# Substitutions in a nanobody designed against a colicin D immunity protein

The target was a colicin D immunity protein domain-containing protein from Pseudomonadota.

Target sequence: MSSIEWLEPYILLVTQFVVGEVTAGQFEASYMDMFKNESREIPDDIYDVLNDLFSDVDAYCGDPDLRGDEDLDELTLLSRAKEALRKLT

Starting nanobody (VHH), numbered sequentially along the chain: QVQLQESGGGLVQPGGSLRLSCAASGFTEDGYILSWVRQAPGEGREWVSSIFENGGLKYYADSVKGRFTIARDNVKNTLYLLMDSLKSDDTAVYYCARLDLADASSPYSWGQGTQVTVSS

Modelled complex:
Amino acid sequence: MSSIEWLEPYILLVTQFVVGEVTAGQFEASYMDMFKNESREIPDDIYDVLNDLFSDVDAYCGDPDLRGDEDLDELTLLSRAKEALRKLT
Amino acid sequence: QVQLQESGGGLVQPGGSLRLSCAASGFTEDGYILSWVRQAPGEGREWVSSIFENGGLKYYADSVKGRFTIARDNVKNTLYLLMDSLKSDDTAVYYCARLDLADASSPYSWGQGTQVTVSS
Repeated sequence: MSSIEWLEPYILLVTQFVVGEVTAGQFEASYMDMFKNESREIPDDIYDVLNDLFSDVDAYCGDPDLRGDEDLDELTLLSRAKEALRKLT
Repeated sequence: QVQLQESGGGLVQPGGSLRLSCAASGFTEDGYILSWVRQAPGEGREWVSSIFENGGLKYYADSVKGRFTIARDNVKNTLYLLMDSLKSDDTAVYYCARLDLADASSPYSWGQGTQVTVSS
């Protein structure tokens, strides 16, 4: 059916993060919740983009004292979000 | 490298309208976001609205929804902000900004700003 309806919430949320409307922490919480509760059938190429971003969000650690070698800082997460937007739009 | 020039600001009464323009050179056809951002005296910058280059998707801050319209003229390479029902809280310097999605390390490119003053 409509392929755009299920994608629009993701594009909106990621856009809000990259333009500075929401913080990295707010983005992390919202994206994790949205993707974990996703039950619709998503085309494989779009799913790969969303899943790659989920992995990046999952690796994000905002506390430099707790951040390990495999964790992402905010600037890197922002970079990854920009890349995802480019692929989705 | 990218140059952005805002115009169309001025003094207007509450309830009035203005159209801001942003002329850009160096536009690419690759993915980018064009934004309007404003800054009132003594405050930080506040995002107002964005439009995607390739899809035309438009987003607005809650404070301006229903009153402001973002638009782009692809022939003239010009970004617009149509502002209706202006309020004193809209008084600010308005900046045009461009964010390249293809270059993760690239910062926002900013214009010089245009002053909008809403006063009776």

All structures and binding effects below, however plausible, were computed rather than measured.

## 1. Leu99→Asp/Leu101→Glu

Against the starting baseline, the Leu99→Asp/Leu101→Glu variant lost on predicted affinity. Two CDR3 leucines became acidic, but neither design could be placed reliably on the target, so contacts could not explain the loss.

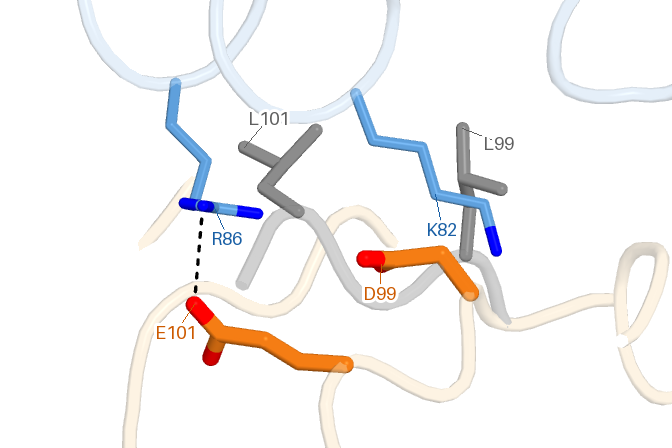
Leu99→Asp/Leu101→Glu near target Lys82 and Arg86, with the old binder laid onto the new pose (old side chains gray, new ones orange, target residues blue). Each close-up shows one of several predicted models, with close polar atoms joined by dashes; the text goes by what most predictions agree on, which may be fewer bonds.

## 2. Leu99→Ile/Ala104→Pro

With Leu99→Ile/Ala104→Pro, the modelled interaction was favoured, and this variant became the baseline. A defined pose emerged in which Ile99 of CDR3 lay against target Val18, Val19 and Lys82. Pro104 met target Ser79 and Lys82, its backbone hydrogen-bonding to the lysine. Proline and β-branched isoleucine may have stiffened the loop, although their effects were not separated.

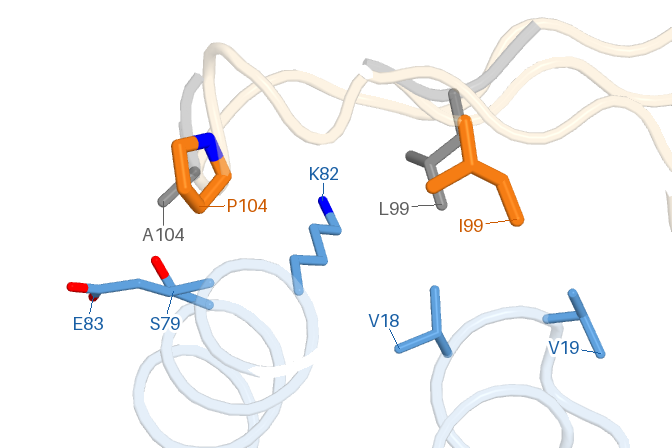
Leu99→Ile/Ala104→Pro with target Val18, Val19, Ser79, Lys82 and Glu83.

## 3. Tyr59→Lys/Tyr108→Phe

The computed verdict on Tyr59→Lys/Tyr108→Phe was a large loss. In the baseline, Tyr59 of CDR2 rested on target Glu8 and Ile11, while Tyr108 of CDR3 contacted target Val18 and Lys82 and hydrogen-bonded to the Val18 backbone. The variant had no dependable pose. Lysine may have suited the partly nonpolar patch poorly, and phenylalanine lacked the hydrogen-bonding hydroxyl.

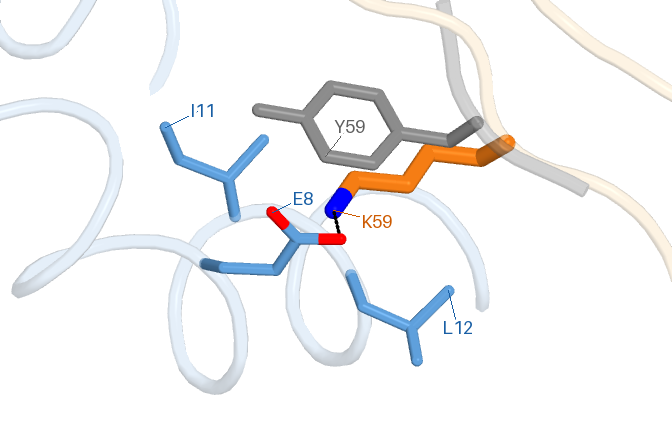
Tyr59→Lys with target Glu8, Ile11 and Leu12.

## 4. Ser50→Met/Phe52→Thr/Pro104→Glu

For the binder carrying Ser50→Met/Phe52→Thr/Pro104→Glu, predicted association was strongly disfavoured relative to the baseline. In CDR2, Ser50 had grazed target Thr15 and Val19, and Phe52 had covered target Ile11, Leu85 and Thr89. The pose became uncertain, perhaps through loss of that aromatic ring, crowding by methionine or removal of the proline beside target Lys82.

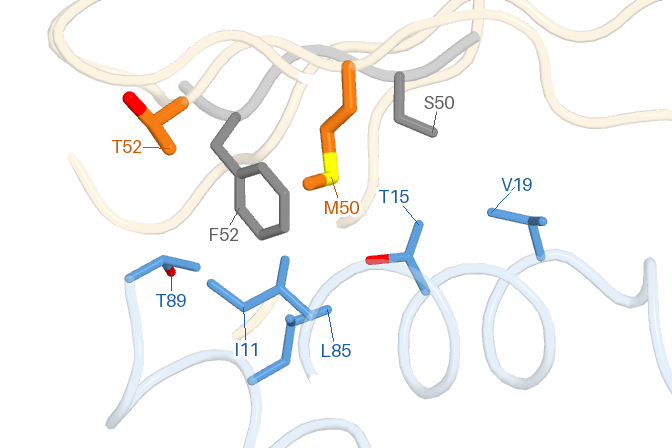
Ser50→Met/Phe52→Thr with target Ile11, Thr15, Val19, Leu85 and Thr89.

## 5. Ser35→Trp/Ser106→Arg

When Ser35→Trp/Ser106→Arg was tried, modelled binding dropped sharply. Ser35 of CDR1 had lightly brushed target Val19, and the Ser106 backbone in CDR3 had hydrogen-bonded to target Lys82. No reliable pose remained, possibly because one or both larger side chains did not fit.

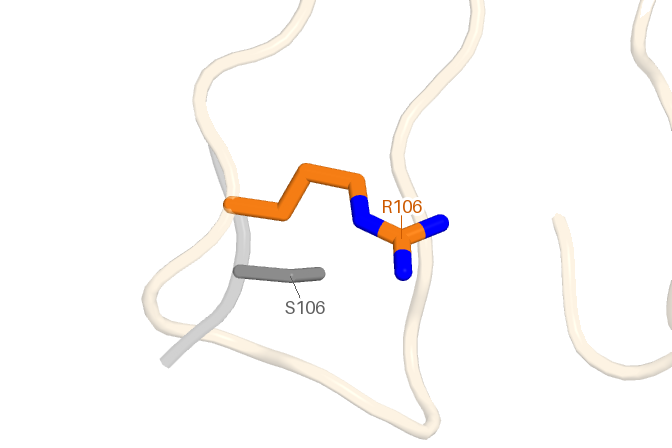
Ser106→Arg, with no target residue near enough to draw.

## 6. Tyr108→Ile

The Tyr108→Ile variant beat the baseline on predicted affinity and was carried forward. Isoleucine stayed against target Val18 but gave up tyrosine's hydrogen bond and its contact with target Lys82. Elsewhere, binder Ile33 reached target Leu85, framework Val37 met target Val19, and framework Arg45 hydrogen-bonded to that valine's backbone. Binder Trp47 and Ile99 lost packing against target Glu21 and Val19, respectively. The smaller side chain may have let the nanobody settle more favourably overall.

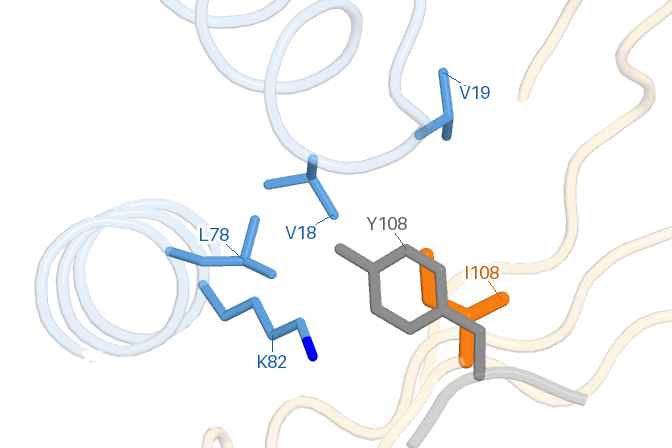
Tyr108→Ile with target Val18, Val19, Leu78 and Lys82.

## 7. Ile33→Phe/Gly55→Asn

With Ile33→Phe/Gly55→Asn, the interaction was predicted to strengthen, and both substitutions were kept. In CDR1, Phe33 retained isoleucine's contact with target Leu85 and extended to Thr15, Val18 and Val19. In CDR2, Asn55 lay against target Thr89 and hydrogen-bonded to its backbone, where glycine had made no lasting contact. Broader hydrophobic coverage, the new bond or both probably outweighed the packing lost between binder Ile108 and target Val18.

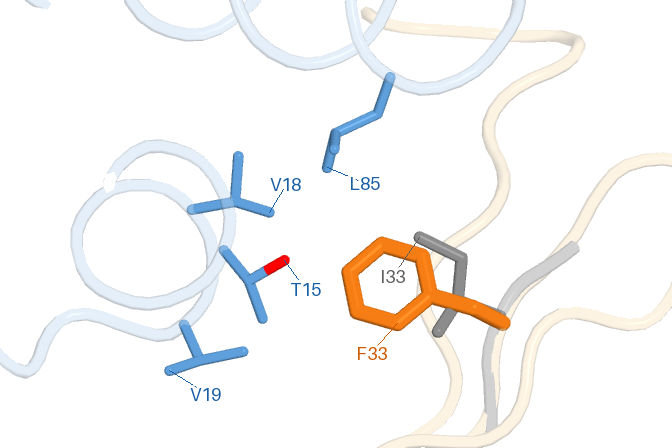
Ile33→Phe with target Thr15, Val18, Val19 and Leu85.

## 8. Lys58→Ile/Ala102→Asp/Ser105→Asn

The verdict on Lys58→Ile/Ala102→Asp/Ser105→Asn was a predicted gain, making it the baseline. In CDR3, Asp102 formed a salt bridge with target Arg86, which alanine had not engaged, and Asn105 turned a glancing contact with target Ser79 into a hydrogen bond. Binder position 58 made no persistent contact in either form, so the polar additions were the likelier contributors.

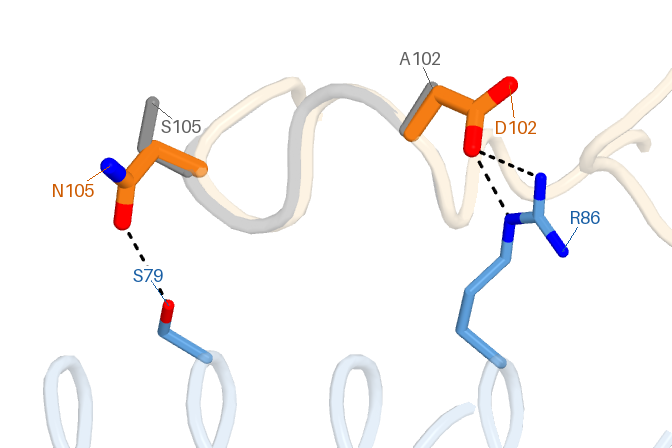
Ala102→Asp/Ser105→Asn with target Ser79 and Arg86.

## 9. Ser106→Ala

When Ser106→Ala was tried, modelled binding held steady, and the baseline kept serine. The hydrogen bond to target Lys82 came from the binder's backbone and survived, suggesting that the hydroxyl was dispensable.

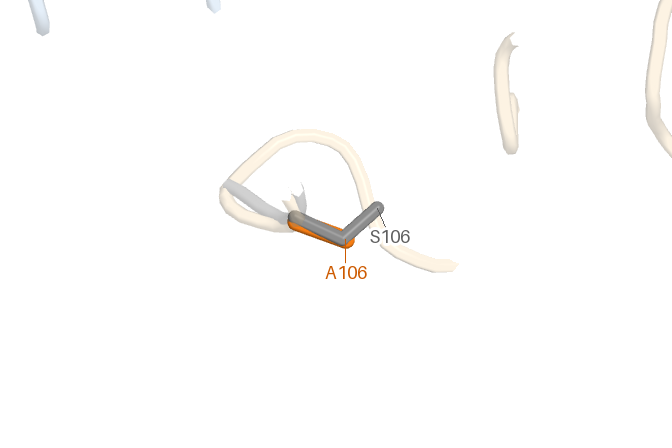
Ser106→Ala, with no target residue within drawing range.

## 10. Leu57→Val/Tyr59→Gly

Against the baseline, Leu57→Val/Tyr59→Gly lost heavily on predicted affinity. Tyr59 had spanned target Glu8, Ile11 and Leu12, whereas glycine only skimmed Leu12. Neither residue at binder position 57 engaged the target consistently, so uncovering this helical face was the probable cause.

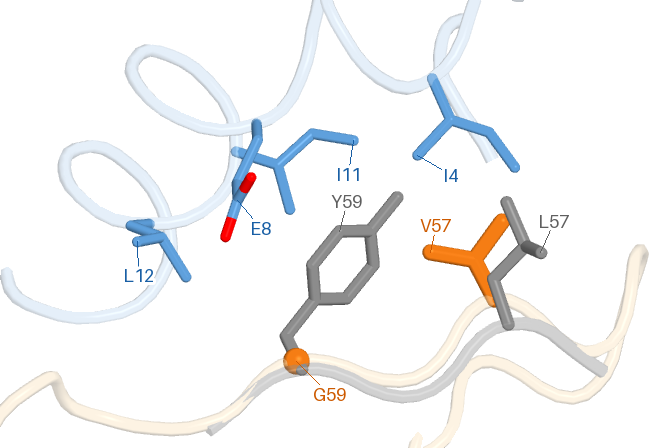
Leu57→Val/Tyr59→Gly with target Ile4, Glu8, Ile11 and Leu12.

## 11. Leu101→Trp/Asp102→Glu

With Leu101→Trp/Asp102→Glu, the computed interaction was disfavoured. Leu101 had nestled among target Lys82, Leu85 and Arg86, but tryptophan met only Arg86. Glu102 lost the salt bridge despite keeping the charge. Binder Ile108 regained target Val18, while binder Phe33 lost target Thr15 and Val18, and binder Trp47 lost target Gln16. The larger residues may have displaced the loop and its neighbours.

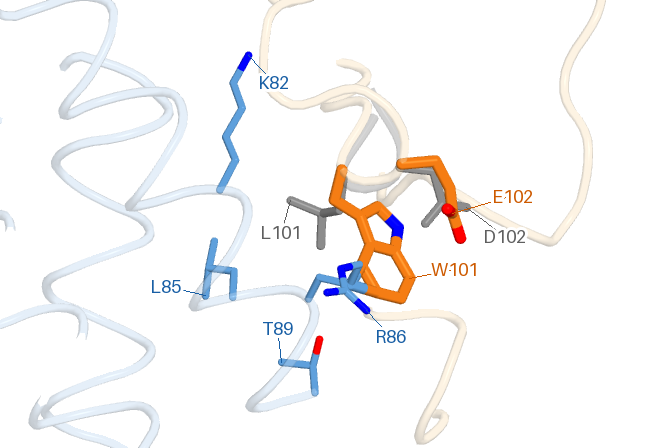
Leu101→Trp/Asp102→Glu with target Lys82, Leu85, Arg86 and Thr89.

## 12. Phe33→Leu/Asn54→Thr/Leu101→Asp

For the binder carrying Phe33→Leu/Asn54→Thr/Leu101→Asp, predicted association fell far below the baseline. Leu33 lost target Thr15 and Val18 and scarcely reached Leu85. Asp101 traded leucine's packing for a salt bridge to target Arg86, while binder Asp102 lost its own. The salt bridge from framework Lys65 to target Glu8 also disappeared, as did binder Ile99's contact with target Val18.

Thr54 hydrogen-bonded to target Thr89, which asparagine had only brushed, and binder Tyr32 and Ile108 gained target Arg86 and Val18, respectively. These additions apparently could not replace the lost hydrophobic packing and salt bridges.

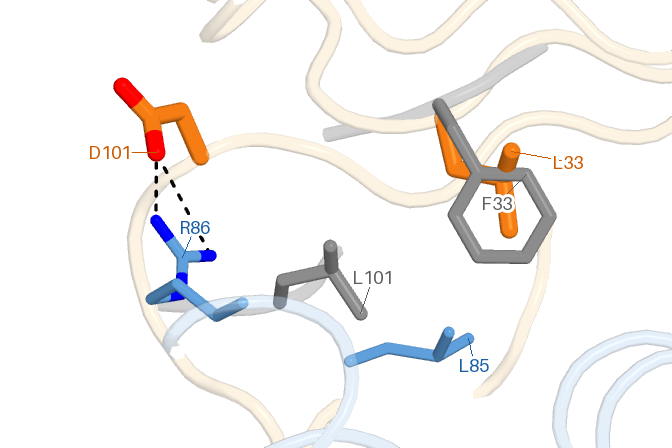
Phe33→Leu/Leu101→Asp with target Leu85 and Arg86, the old binder laid onto the new pose.

## 13. Asn54→Arg/Asn55→Gly

When Asn54→Arg/Asn55→Gly was tried, modelled binding dropped. Arg54 placed a positive charge beside target Arg86, and binder Asp102 lost its salt bridge to that residue. Gly55 gave up the packing and hydrogen bond at target Thr89. Both repulsion and the missing contacts plausibly contributed.

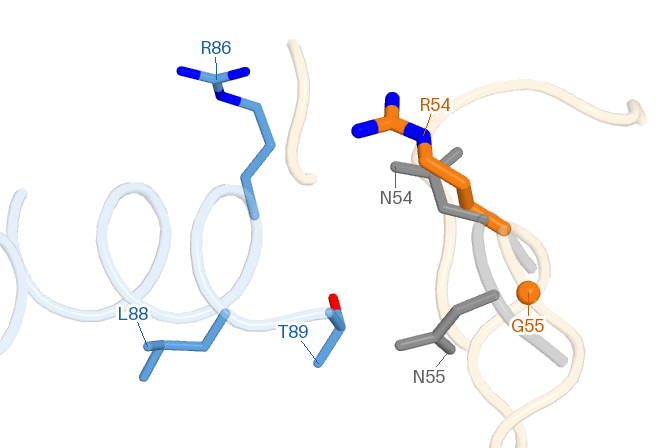
Asn54→Arg/Asn55→Gly with target Arg86, Leu88 and Thr89.

## 14. Leu34→Met

The Leu34→Met variant tied with the baseline on predicted affinity and was not adopted. Neither side chain at this CDR1 position held a contact with the target, consistent with a neutral hydrophobic exchange.

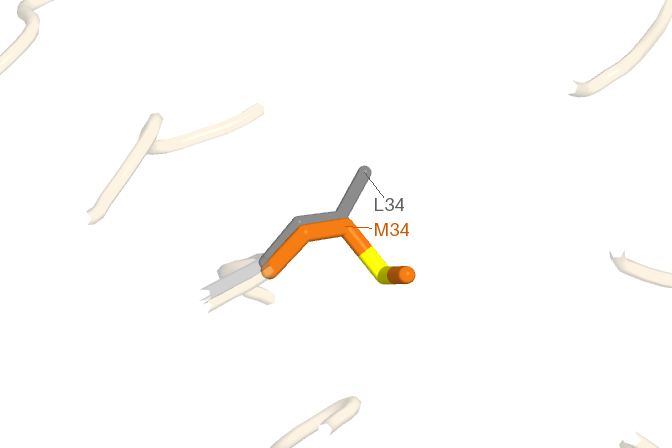
Leu34→Met, with no target residue close enough to show.

## 15. Asp102→Tyr/Ile108→Tyr

With Asp102→Tyr/Ile108→Tyr, the modelled interaction was strongly disfavoured. Tyr102 still lay against target Arg86 but could not form a salt bridge. Ile108 had grazed target Val18 and Val19, and the restored tyrosine grazed only Val18, without its earlier hydrogen bond. Binder Arg45, Trp47 and Ile99 lost packing against target Gly20, Gln16 and Val18, respectively. Lost charge pairing and added bulk may both have mattered.

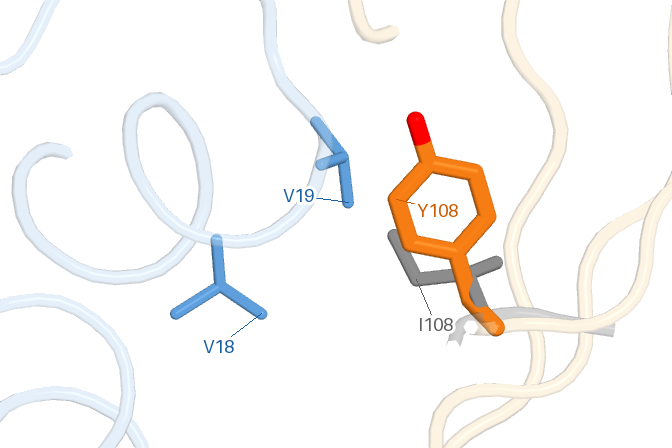
Ile108→Tyr with target Val18 and Val19.

## 16. Tyr59→Met

The computed verdict on Tyr59→Met was neutral, and tyrosine was retained. Methionine likewise covered target Glu8, Ile11 and Leu12, suggesting that nonpolar bulk mattered more than aromaticity. Binder Asn55 gained a backbone-to-backbone hydrogen bond with target Thr89, and binder Leu57 reached target Ile11. These perhaps offset losing the Trp47 contact with target Gln16 and the Lys65 salt bridge with target Glu8.

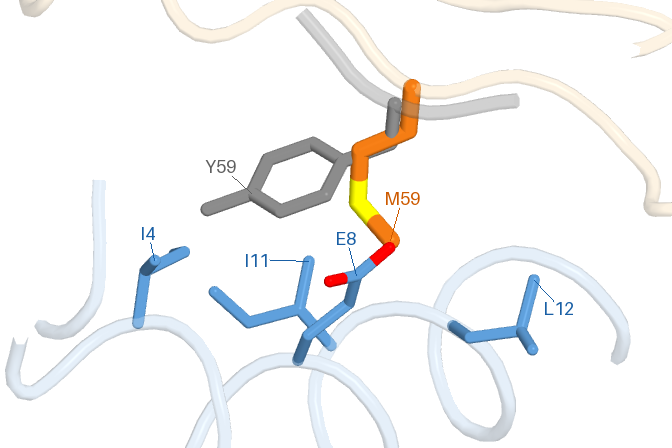
Tyr59→Met with target Ile4, Glu8, Ile11 and Leu12.

## Final design and target preferences

Variant 8 was the best overall, with a confidently modelled interface and far better predicted binding than the start. It carried Ile33→Phe/Gly55→Asn/Lys58→Ile/Leu99→Ile/Ala102→Asp/Ala104→Pro/Ser105→Asn/Tyr108→Ile.

Final sequence: QVQLQESGGGLVQPGGSLRLSCAASGFTEDGYFLSWVRQAPGEGREWVSSIFENNGLIYYADSVKGRFTIARDNVKNTLYLLMDSLKSDDTAVYYCARIDLDDPNSPISWGQGTQVTVSS

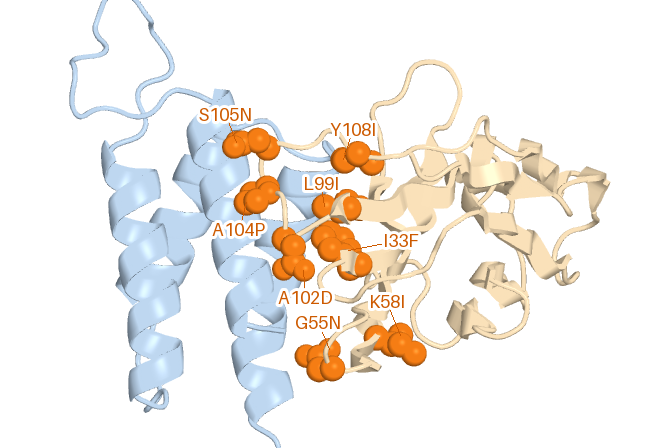
The final complex, with the target pale blue, the binder pale orange and side chains differing from the start as orange spheres.

The predictions favoured hydrophobic coverage of the target's helices. Binder Phe33, Phe52, Ile99 and Leu101 covered target Ile11, Thr15, Val18, Lys82 and Leu85, while framework Val37, Arg45 and Trp47 gathered around target Val19. Tyrosine or methionine suited binder position 59, and isoleucine was preferred to tyrosine at 108.

Around this core, the favoured design paired Asp102 with target Arg86 and Lys65 with target Glu8. Its Asn55 and Asn105 hydrogen-bonded to target Thr89 and Ser79, respectively, and its Pro104 and Ser106 backbones held target Lys82.

The predictions argued against shrinking binder residues 33 or 52, glycine or lysine at 59, acidic or very bulky residues at 101, replacing Asp102 or Pro104, large side chains at 35 or 106, and positive charge near target Arg86. These cautions came from combined substitutions, so each remained an inference about the individual position.